# Variants of a two-helix minibinder against an Actinomycetes cyclase

The target is a cyclase from Actinomycetes; the sequence shown may be one domain of it.

Target sequence: MTRTFIERTVIDAPLEAVWTNSLSIDVHLASMRRSSERAVAGVVSGLNGLDETVTWRARHFGLWFEMTSRITELDPYRRFVDEQTTGPFQSFRHEHEFTWRQGHTEMVDIVHLASPILPRSTEAMILLPYMRRLIRQRNAHLVRSSEPSAPSVPQKRPSSSNS

Starting binder sequence: PMSPEDREMLMILRILMHLLEELKESGDDDDDEDDRELKRNIAQFLRILRRQKPDHPEVVRLLEEVERALREAQ

Predicted structure:
């Protein structure tokens, strides 16, 4: 059985900027540094596009995973969908929707997933909240990357000094 | 000899231990509600596992370790 969650994010930036950053491989990798995520095949930098694939390699729960996703639907500046073609889920589908409202972009993430081997209680109590946390982390980075007051390029933050 | 049920429980407990380690590493930057929700869910999930009364020594030991790690993370 597939589980679903929805995240809504308001971004004070033009829709085109949010859209472009949402398709950027480079922005995605910057948002997921804690899992050591890399793009290892397919579109490994720049912008993703319809019918293109990316193979991601990342560390979660102490294990390395590879997942290949494909952009299966793309309606410019309105919606795109990525789906797992090969990877650790039984199924994974992520819908991205964008709406411009006076002065800001509303972004909706709809995530559908099923694991192949986890008990249903483990999916509901552990996997789903973990995935929601990852989406919120990615979205927080997207906000910082898209809003005019955010750094326009990746910055090396001092790791050993006061912020 | 380990049953399929015991192997499944070990897999789940290893996942929980690693998740708790990830949450500790983010604790300074992420004292947020998502981390607290995950910790609450882990706590409830451990209570569910205890009610199944596992008796394999490796399962019992790892369950105790995950429970200790959760207490230290709260």
């Amino acid at each position: 059985m597939t589980r679903t969650f929805i995240e809504r994010t308001v971004i004070d930036a033009p829709l085109e900027a949010v859209w472009t950053n949402s398709l950027s491989i480079d922005v995605h990798l910057a948002s997921m540094r804690r899992s050591s995520e890399r793009a290892v095949a397919g579109v490994v930098s720049g912008l993703n596009g319809l019918d293109e694939t990316v193979t991601w390699r990342a560390r979660h729960f102490g294990l390395w995973f590879e997942m290949t996703s494909r952009i299966t639907e793309l309606d410019p500046y309105r919606r795109f969908v990525d789906e797992q073609t090969t990877g650790p889920f039984q199924s994974f589908r992520h819908e991205h929707e964008f709406t411009w409202r006076q002065g800001h972009t509303e972004m909706v993430d709809i995530v559908h997933l099923a694991s192949p081997i986890l008990p249903r209680s483990t999916e509901a109590m552990i996997l789903l909240p973990y995935m929601r946390r990852l989406i919120r982390q990615r979205n927080a980075h997207l906000v910082r990357s898209s809003e005019p007051s955010a750094p326009s390029v990746p910055q090396k933050r001092p790791s050993s000094s006061n912020s | 000899p380990m049953s399929p049920e015991d192997r499944e429980m070990l897999m789940i407990l290893r996942i929980l231990m690693h998740l708790l380690e990830e949450l500790k590493e983010s604790g300074d930057d992420d004292d947020d509600e998502d981390d607290r929700e995950l910790k609450r869910n882990i706590a409830q999930f451990l209570r569910i596992l205890r009610r199944q009364k596992p008796d394999h020594p490796e399962v019992v030991r790892l369950l105790e370790e995950v429970e200790r790690a959760l207490r230290e993370a709260q």

Structures and outcomes alike were computed with a structure prediction model, not measured, and may not reflect real binding.

## 1. H to T at position 18

With H to T at position 18, on the binder's first helix, predicted binding weakened. H18 had rested against the target's F61 and G62, and T18 kept only the F61 contact. Elsewhere the binder's L23 gained a contact with the target's R133, and its S26 one with R34. With losses and gains this mixed, the contacts do not clearly explain the drop. The starting sequence remained the parent sequence.

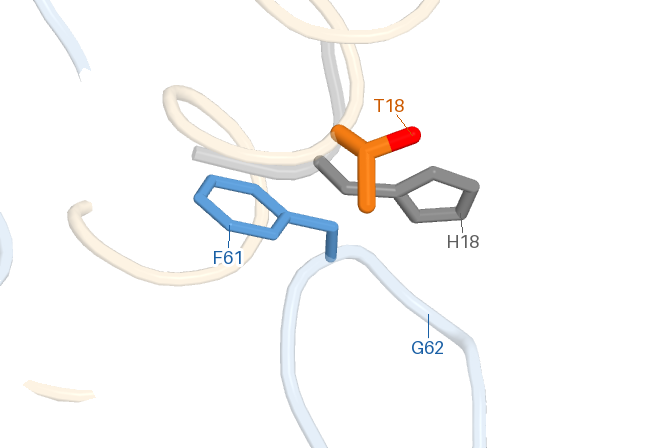
H to T at position 18, with the old side chain in gray, the new one in orange and the target's F61 and G62 in blue. These views use one predicted model apiece and draw its polar contacts as dashes; the text goes by what most predictions agree on, which may be fewer bonds.

## 2. F to L at position 45

Next to the parent sequence, the variant with F to L at position 45 was predicted to bind the target far better. On the second helix, F45 had lain against the target's S121, T122 and M125. L45 let go of S121 but held T122 and M125, and the binder's E37 gained a salt bridge with the target's R132. Perhaps a smaller, non-aromatic side chain suits this greasy spot better. This variant became the parent sequence.

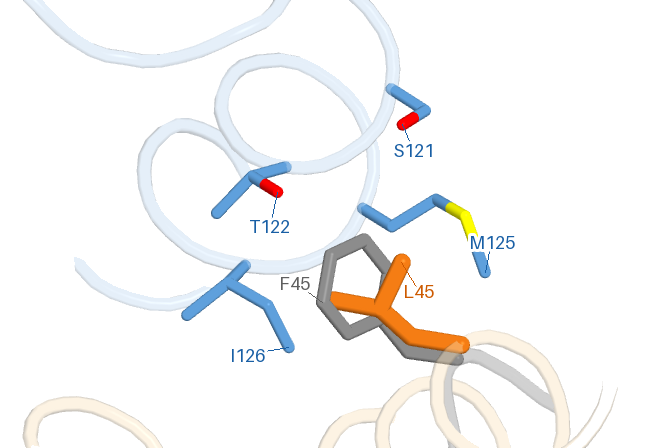
F to L at position 45, with the target's S121, T122, M125 and I126.

## 3. L to M at position 23 and I to F at position 42

Once L to M at position 23 and I to F at position 42 were adopted together, the binder was expected to hold the target far more loosely. In the parent, L23 on helix 1 only grazed the target's R133, and I42 on helix 2 only grazed I126. The model could not settle on a reliable placement for the variant, so there were no new contacts to interpret. The bulk of phenylalanine may have been hard to accommodate, but the pair was not separated here. The parent sequence was kept.

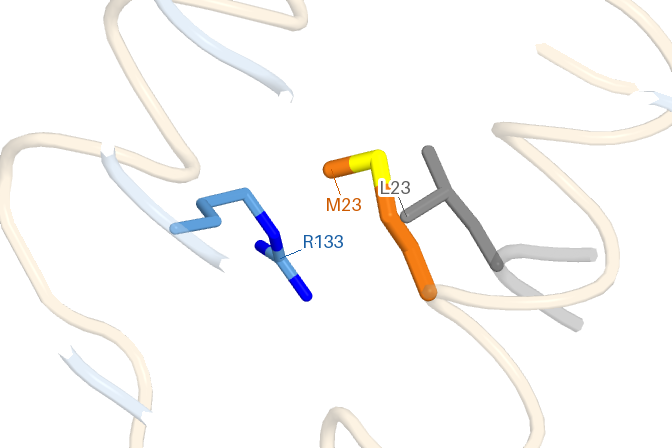
L to M at position 23, with the target's R133.

## 4. I to M at position 42

The substitution I to M at position 42 was predicted to preserve affinity for the target. The isoleucine had made only slight contact with the target's I126, and the methionine did the same. Both side chains are uncharged and hydrophobic, which probably explains why so little changed. With no predicted gain, the parent sequence stayed in place.

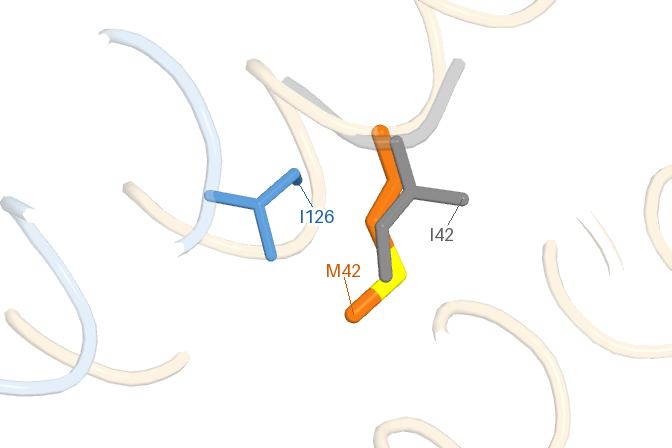
I to M at position 42, with the target's I126.

## 5. N to D at position 41

The predicted affinity call for N to D at position 41 was down, and by a large margin. In the parent, the side chain of N41, on helix 2, hydrogen-bonded to the backbone of the target's M125 and also lay against that residue. The variant had no dependable predicted pose. Aspartate is close to asparagine in size but carries a negative charge, so it is likely a poor stand-in for the neutral amide here. The parent sequence was unchanged.

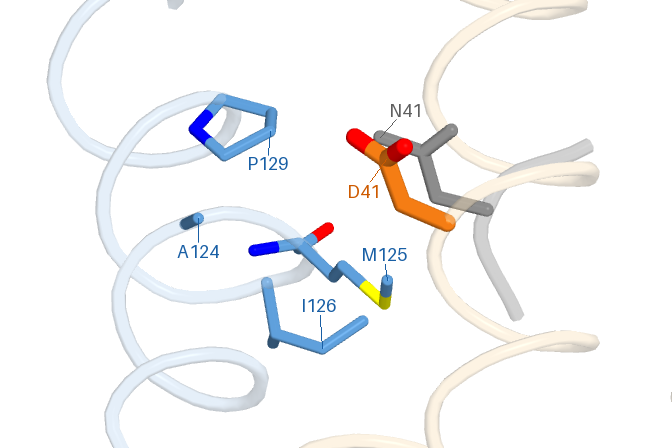
N to D at position 41, with the target's A124, M125, I126 and P129.

## 6. D to Q at position 34

With D to Q at position 34, binding was predicted to be much poorer. D34, on helix 2, had touched the target's R133 and formed a salt bridge with R136. Q34 instead hydrogen-bonded to R136 and to the backbone of P129, and touched R132. Other binder residues lost ground: E22 its hydrogen bond to the backbone of F61, E37 its salt bridge with R132, and L38 its contact with Y130. Glutamine has no charge to offer this arginine-rich patch, which is a likely part of the loss. The parent sequence carried on.

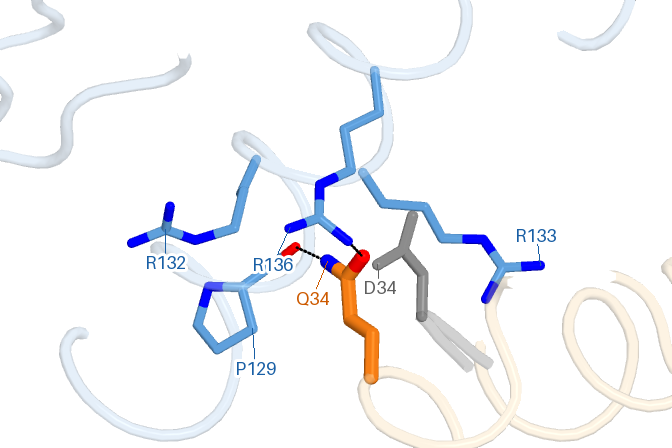
D to Q at position 34, with the target's P129, R132, R133 and R136.

## 7. L to I at position 19 and L to V at position 45

With L to I at position 19 and L to V at position 45, predicted binding weakened greatly. I19, on helix 1, still met the target's F61 and Y130, as L19 had. On helix 2, V45 kept M125 but exchanged T122 for I126, and the binder's I48 lost its contact with M125. Valine is smaller than leucine and may fill the site at 45 less well, though the two substitutions were never tested apart. The variant was set aside.

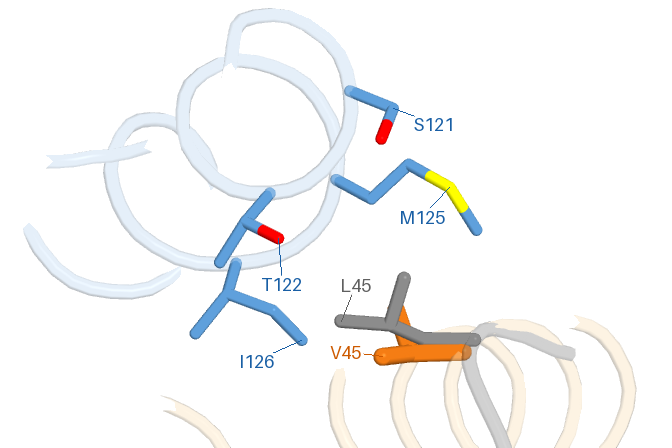
L to V at position 45, with the target's S121, T122, M125 and I126.

## 8. L to F at position 19

Next to the parent sequence, the variant with L to F at position 19 was predicted to bind the target far worse. L19 had sat against two aromatic residues of the target, F61 and Y130. The variant gave no trustworthy pose, so its contacts cannot be read. One inference is that the larger aromatic ring does not fit where leucine did. The parent sequence was retained.

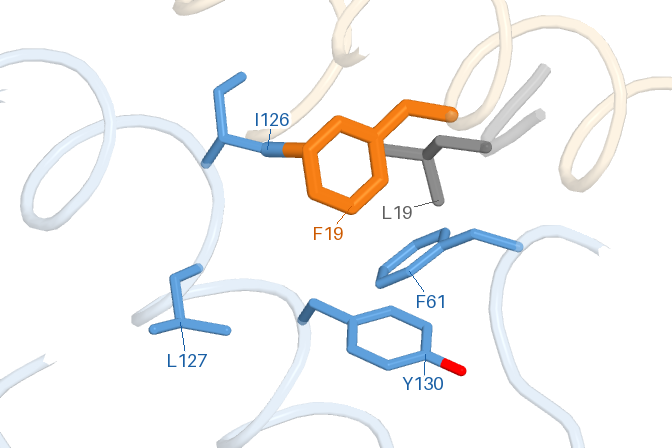
L to F at position 19, with the target's F61, I126, L127 and Y130.

## 9. Q to V at position 44

Once Q to V at position 44 was adopted, the binder was expected to hold the target about as before. On helix 2, both Q44 and V44 lay against the target's M125, although the binder's I48 lost its own contact with that methionine. A hydrophobic side chain beside a methionine is reasonable chemistry, which may be why glutamine's polarity was not missed. The parent sequence did not change.

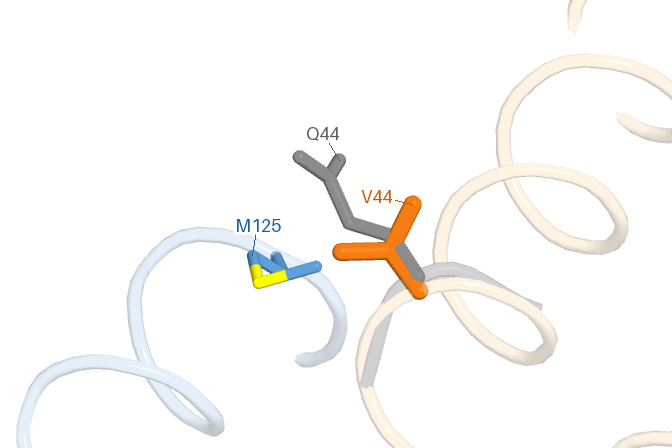
Q to V at position 44, with the target's M125.

## 10. I to V at position 12 and H to G at position 18

Together, I to V at position 12 and H to G at position 18 were predicted to enhance affinity for the target. Both positions are on helix 1. V12 kept the contact with the target's P119 that I12 had made, while G18, with no side chain, was left with only a trace of contact with F61 and G62. Contact counts alone would not have suggested a gain, and the run does not show which substitution produced it. Both were carried forward in the new parent sequence.

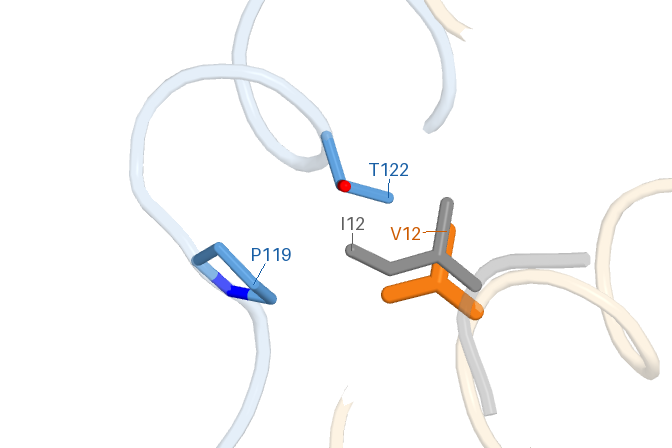
I to V at position 12, with the target's P119 and T122.

## 11. E to P at position 25

The predicted affinity call for E to P at position 25 was flat. E25, near the end of helix 1, had come only marginally close to the target's R59, and P25 made no lasting contact. The binder's S26 also lost its hydrogen bond to R133. Proline often disturbs helices, but so close to the helix end the cost may be small. The variant was not carried forward.

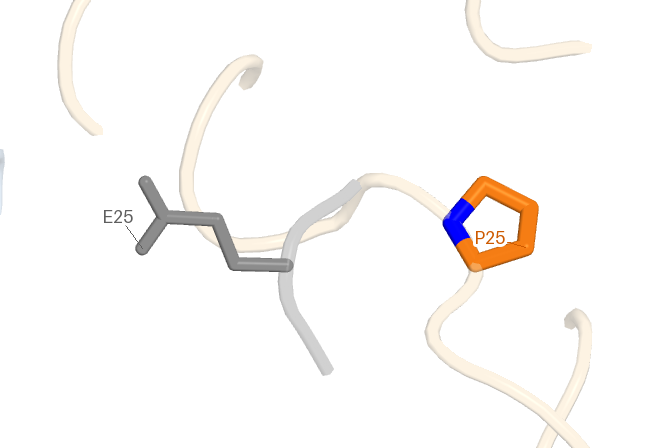
E to P at position 25, with the old binder laid onto the new pose and no target residue close enough to be drawn.

## 12. E to I at position 8 and L to D at position 38

With E to I at position 8 and L to D at position 38, binding was predicted to be far poorer. E8, on helix 1, had rested against the target's P119, and L38, on helix 2, against P129 and Y130. The variant had no reliable pose. A charged aspartate in place of leucine beside a proline and a tyrosine is a plausible culprit, but the pair was not separated. The parent sequence stood.

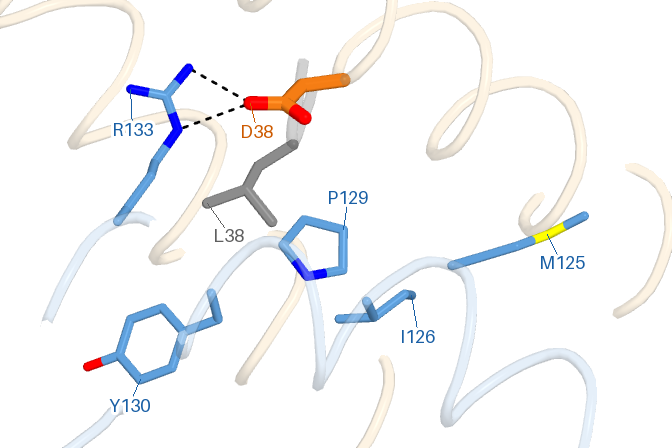
L to D at position 38, with the target's M125, I126, P129, Y130 and R133.

## 13. E to K at position 37

With E to K at position 37, predicted binding held steady. On helix 2, E37 had formed a salt bridge with the target's R132. Lysine, with the opposite charge, could not, and it lay against P129 instead. That contact may have offset the lost charge pairing, which in any case seems dispensable. The parent sequence was kept.

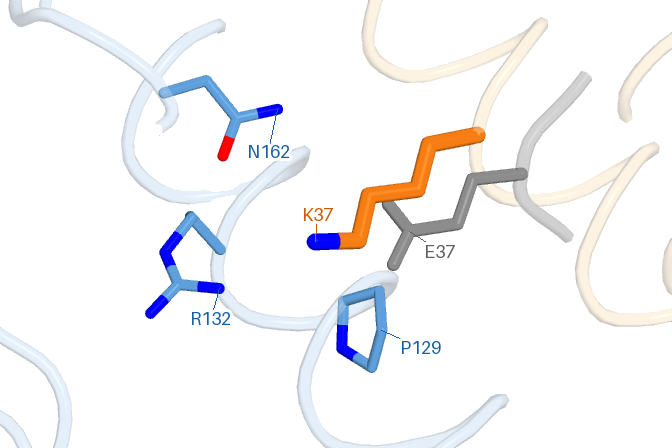
E to K at position 37, with the target's P129, R132 and N162.

## 14. M to E at position 11 and D to E at position 34

Next to the parent sequence, the variant with M to E at position 11 and D to E at position 34 was predicted to bind the target worse. E34 kept the negative charge, the salt bridge with the target's R136 and the contact with R133. On helix 1, M11 had lain against I117, and E11 lost that contact. Placing a charge where a hydrophobic side chain met isoleucine may be the costlier change, though neither was tested alone. The parent sequence remained.

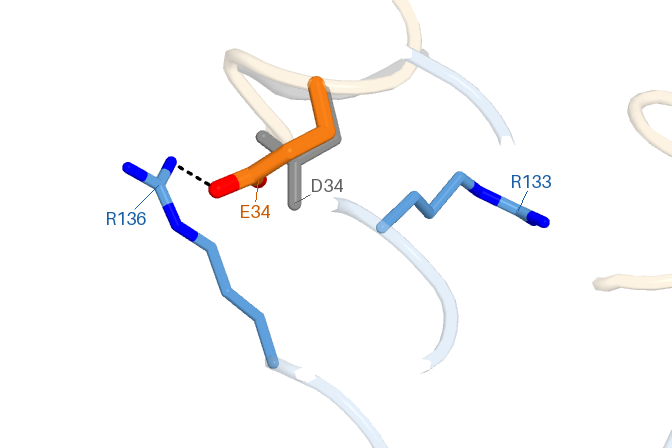
D to E at position 34, with the target's R133 and R136.

## 15. E to A at position 25 and S to D at position 26

Once E to A at position 25 and S to D at position 26 were adopted, the binder was expected to hold the target about as before. A25 lost the faint contact with the target's R59. D26 replaced serine's hydrogen bond to R133 with a salt bridge and also touched R34, but the binder's E22 gave up its own salt bridge with R133. One acid seems to have taken over from another, with no net gain. The parent sequence was unchanged.

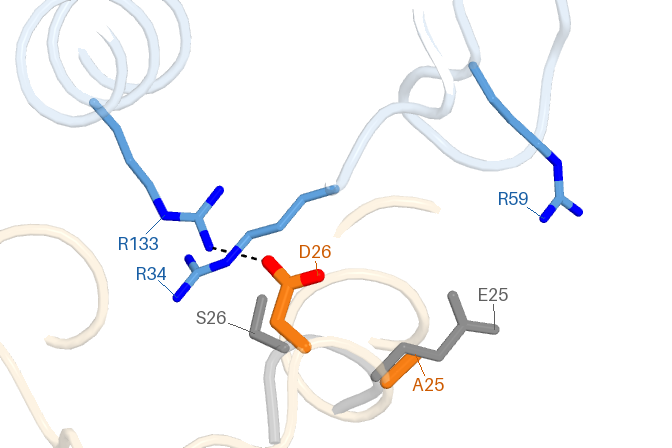
E to A at position 25 and S to D at position 26, with the target's R34, R59 and R133.

## 16. L to H at position 19 and E to H at position 37

Together, L to H at position 19 and E to H at position 37 were predicted to reduce affinity for the target sharply. In the parent, L19 touched the target's F61, I126 and Y130, and E37 was paired with R132. No dependable pose emerged for the variant. Since lysine at 37 had been tolerated, the polar histidine at 19 is the likelier problem, but histidine at 37 was not tried alone. The variant was dropped.

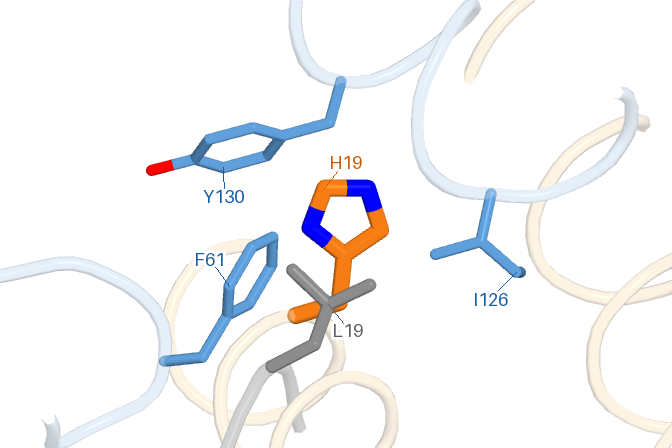
L to H at position 19, with the target's F61, I126 and Y130.

## 17. L to F at position 16 and E to S at position 37

The predicted affinity call for L to F at position 16 with E to S at position 37 was flat. On helix 1, F16 kept leucine's contact with the target's I126, while S37 lost the salt bridge with R132. Around them, the binder's L38 and L45 gained contact with I126, L19 lost it, and L45 left T122. Phenylalanine is still hydrophobic, which may be enough at position 16. The parent sequence stayed as it was.

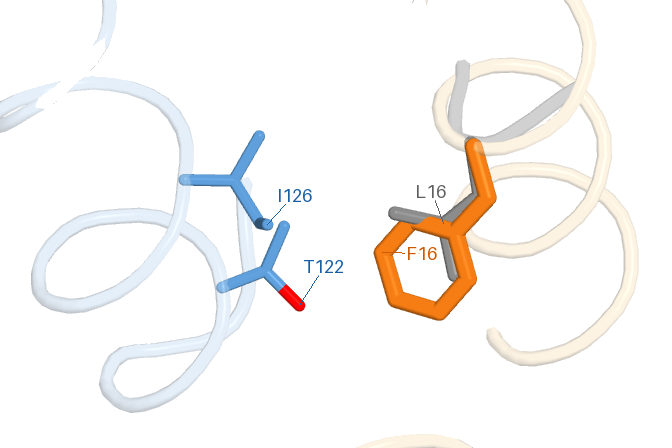
L to F at position 16, with the target's T122 and I126.

## The final design

The best design was the parent sequence from the tenth variant, carrying F to L at position 45, I to V at position 12 and H to G at position 18. It was predicted to bind far better than the starting sequence, with a confident computed interface.

Final binder sequence: PMSPEDREMLMVLRILMGLLEELKESGDDDDDEDDRELKRNIAQLLRILRRQKPDHPEVVRLLEEVERALREAQ

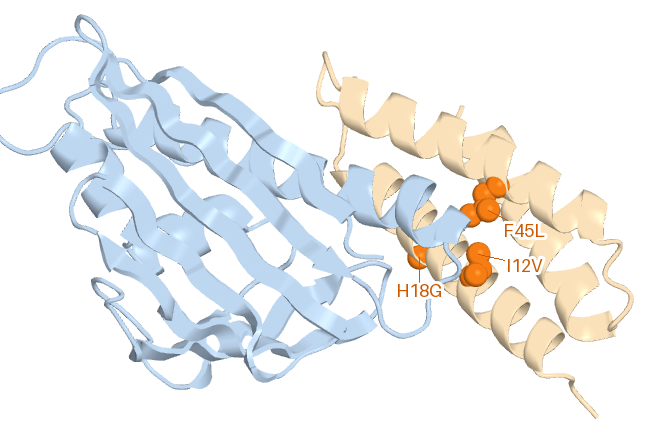
The whole final complex, with the target in pale blue, the binder in pale orange and the side chains that differ from the start as orange spheres.

## What this target favors in a binder

The predictions favor a hydrophobic stripe along both binder helices. Position 19 is the most demanding: leucine meets the target's F61, I126 and Y130, phenylalanine alone was predicted to be much worse, and isoleucine and histidine each appeared in poor pairs. Position 45 favors leucine over phenylalanine, and probably over valine, against T122 and M125. Leucine at 38, beside P129 and Y130, and methionine at 11, beside I117, also look worth keeping, though each was changed only as part of a pair. Position 16 appears to need only a hydrophobic side chain facing I126.

Polar needs are specific. Position 41 favors asparagine, bonded to the backbone of M125, over aspartate. Position 34 favors a negative charge facing R133 and R136: neutral glutamine was predicted to be much worse, while glutamate kept the salt bridge but was tested only within a poorer pair. E22 and D35 also pair with the target's arginines, but neither was varied.

Other positions look forgiving. Position 37 tolerated lysine, and serine in a pair, so its salt bridge with R132 seems optional. Positions 25, 26 and 44 accepted the changes tried, and 42 accepted methionine. At 18, threonine was unfavorable, while glycine belonged to an improved pair whose credit cannot be divided.

The predictions advise against extra bulk or polarity at 19, charge within the hydrophobic stripe, and loss of the acid at 34.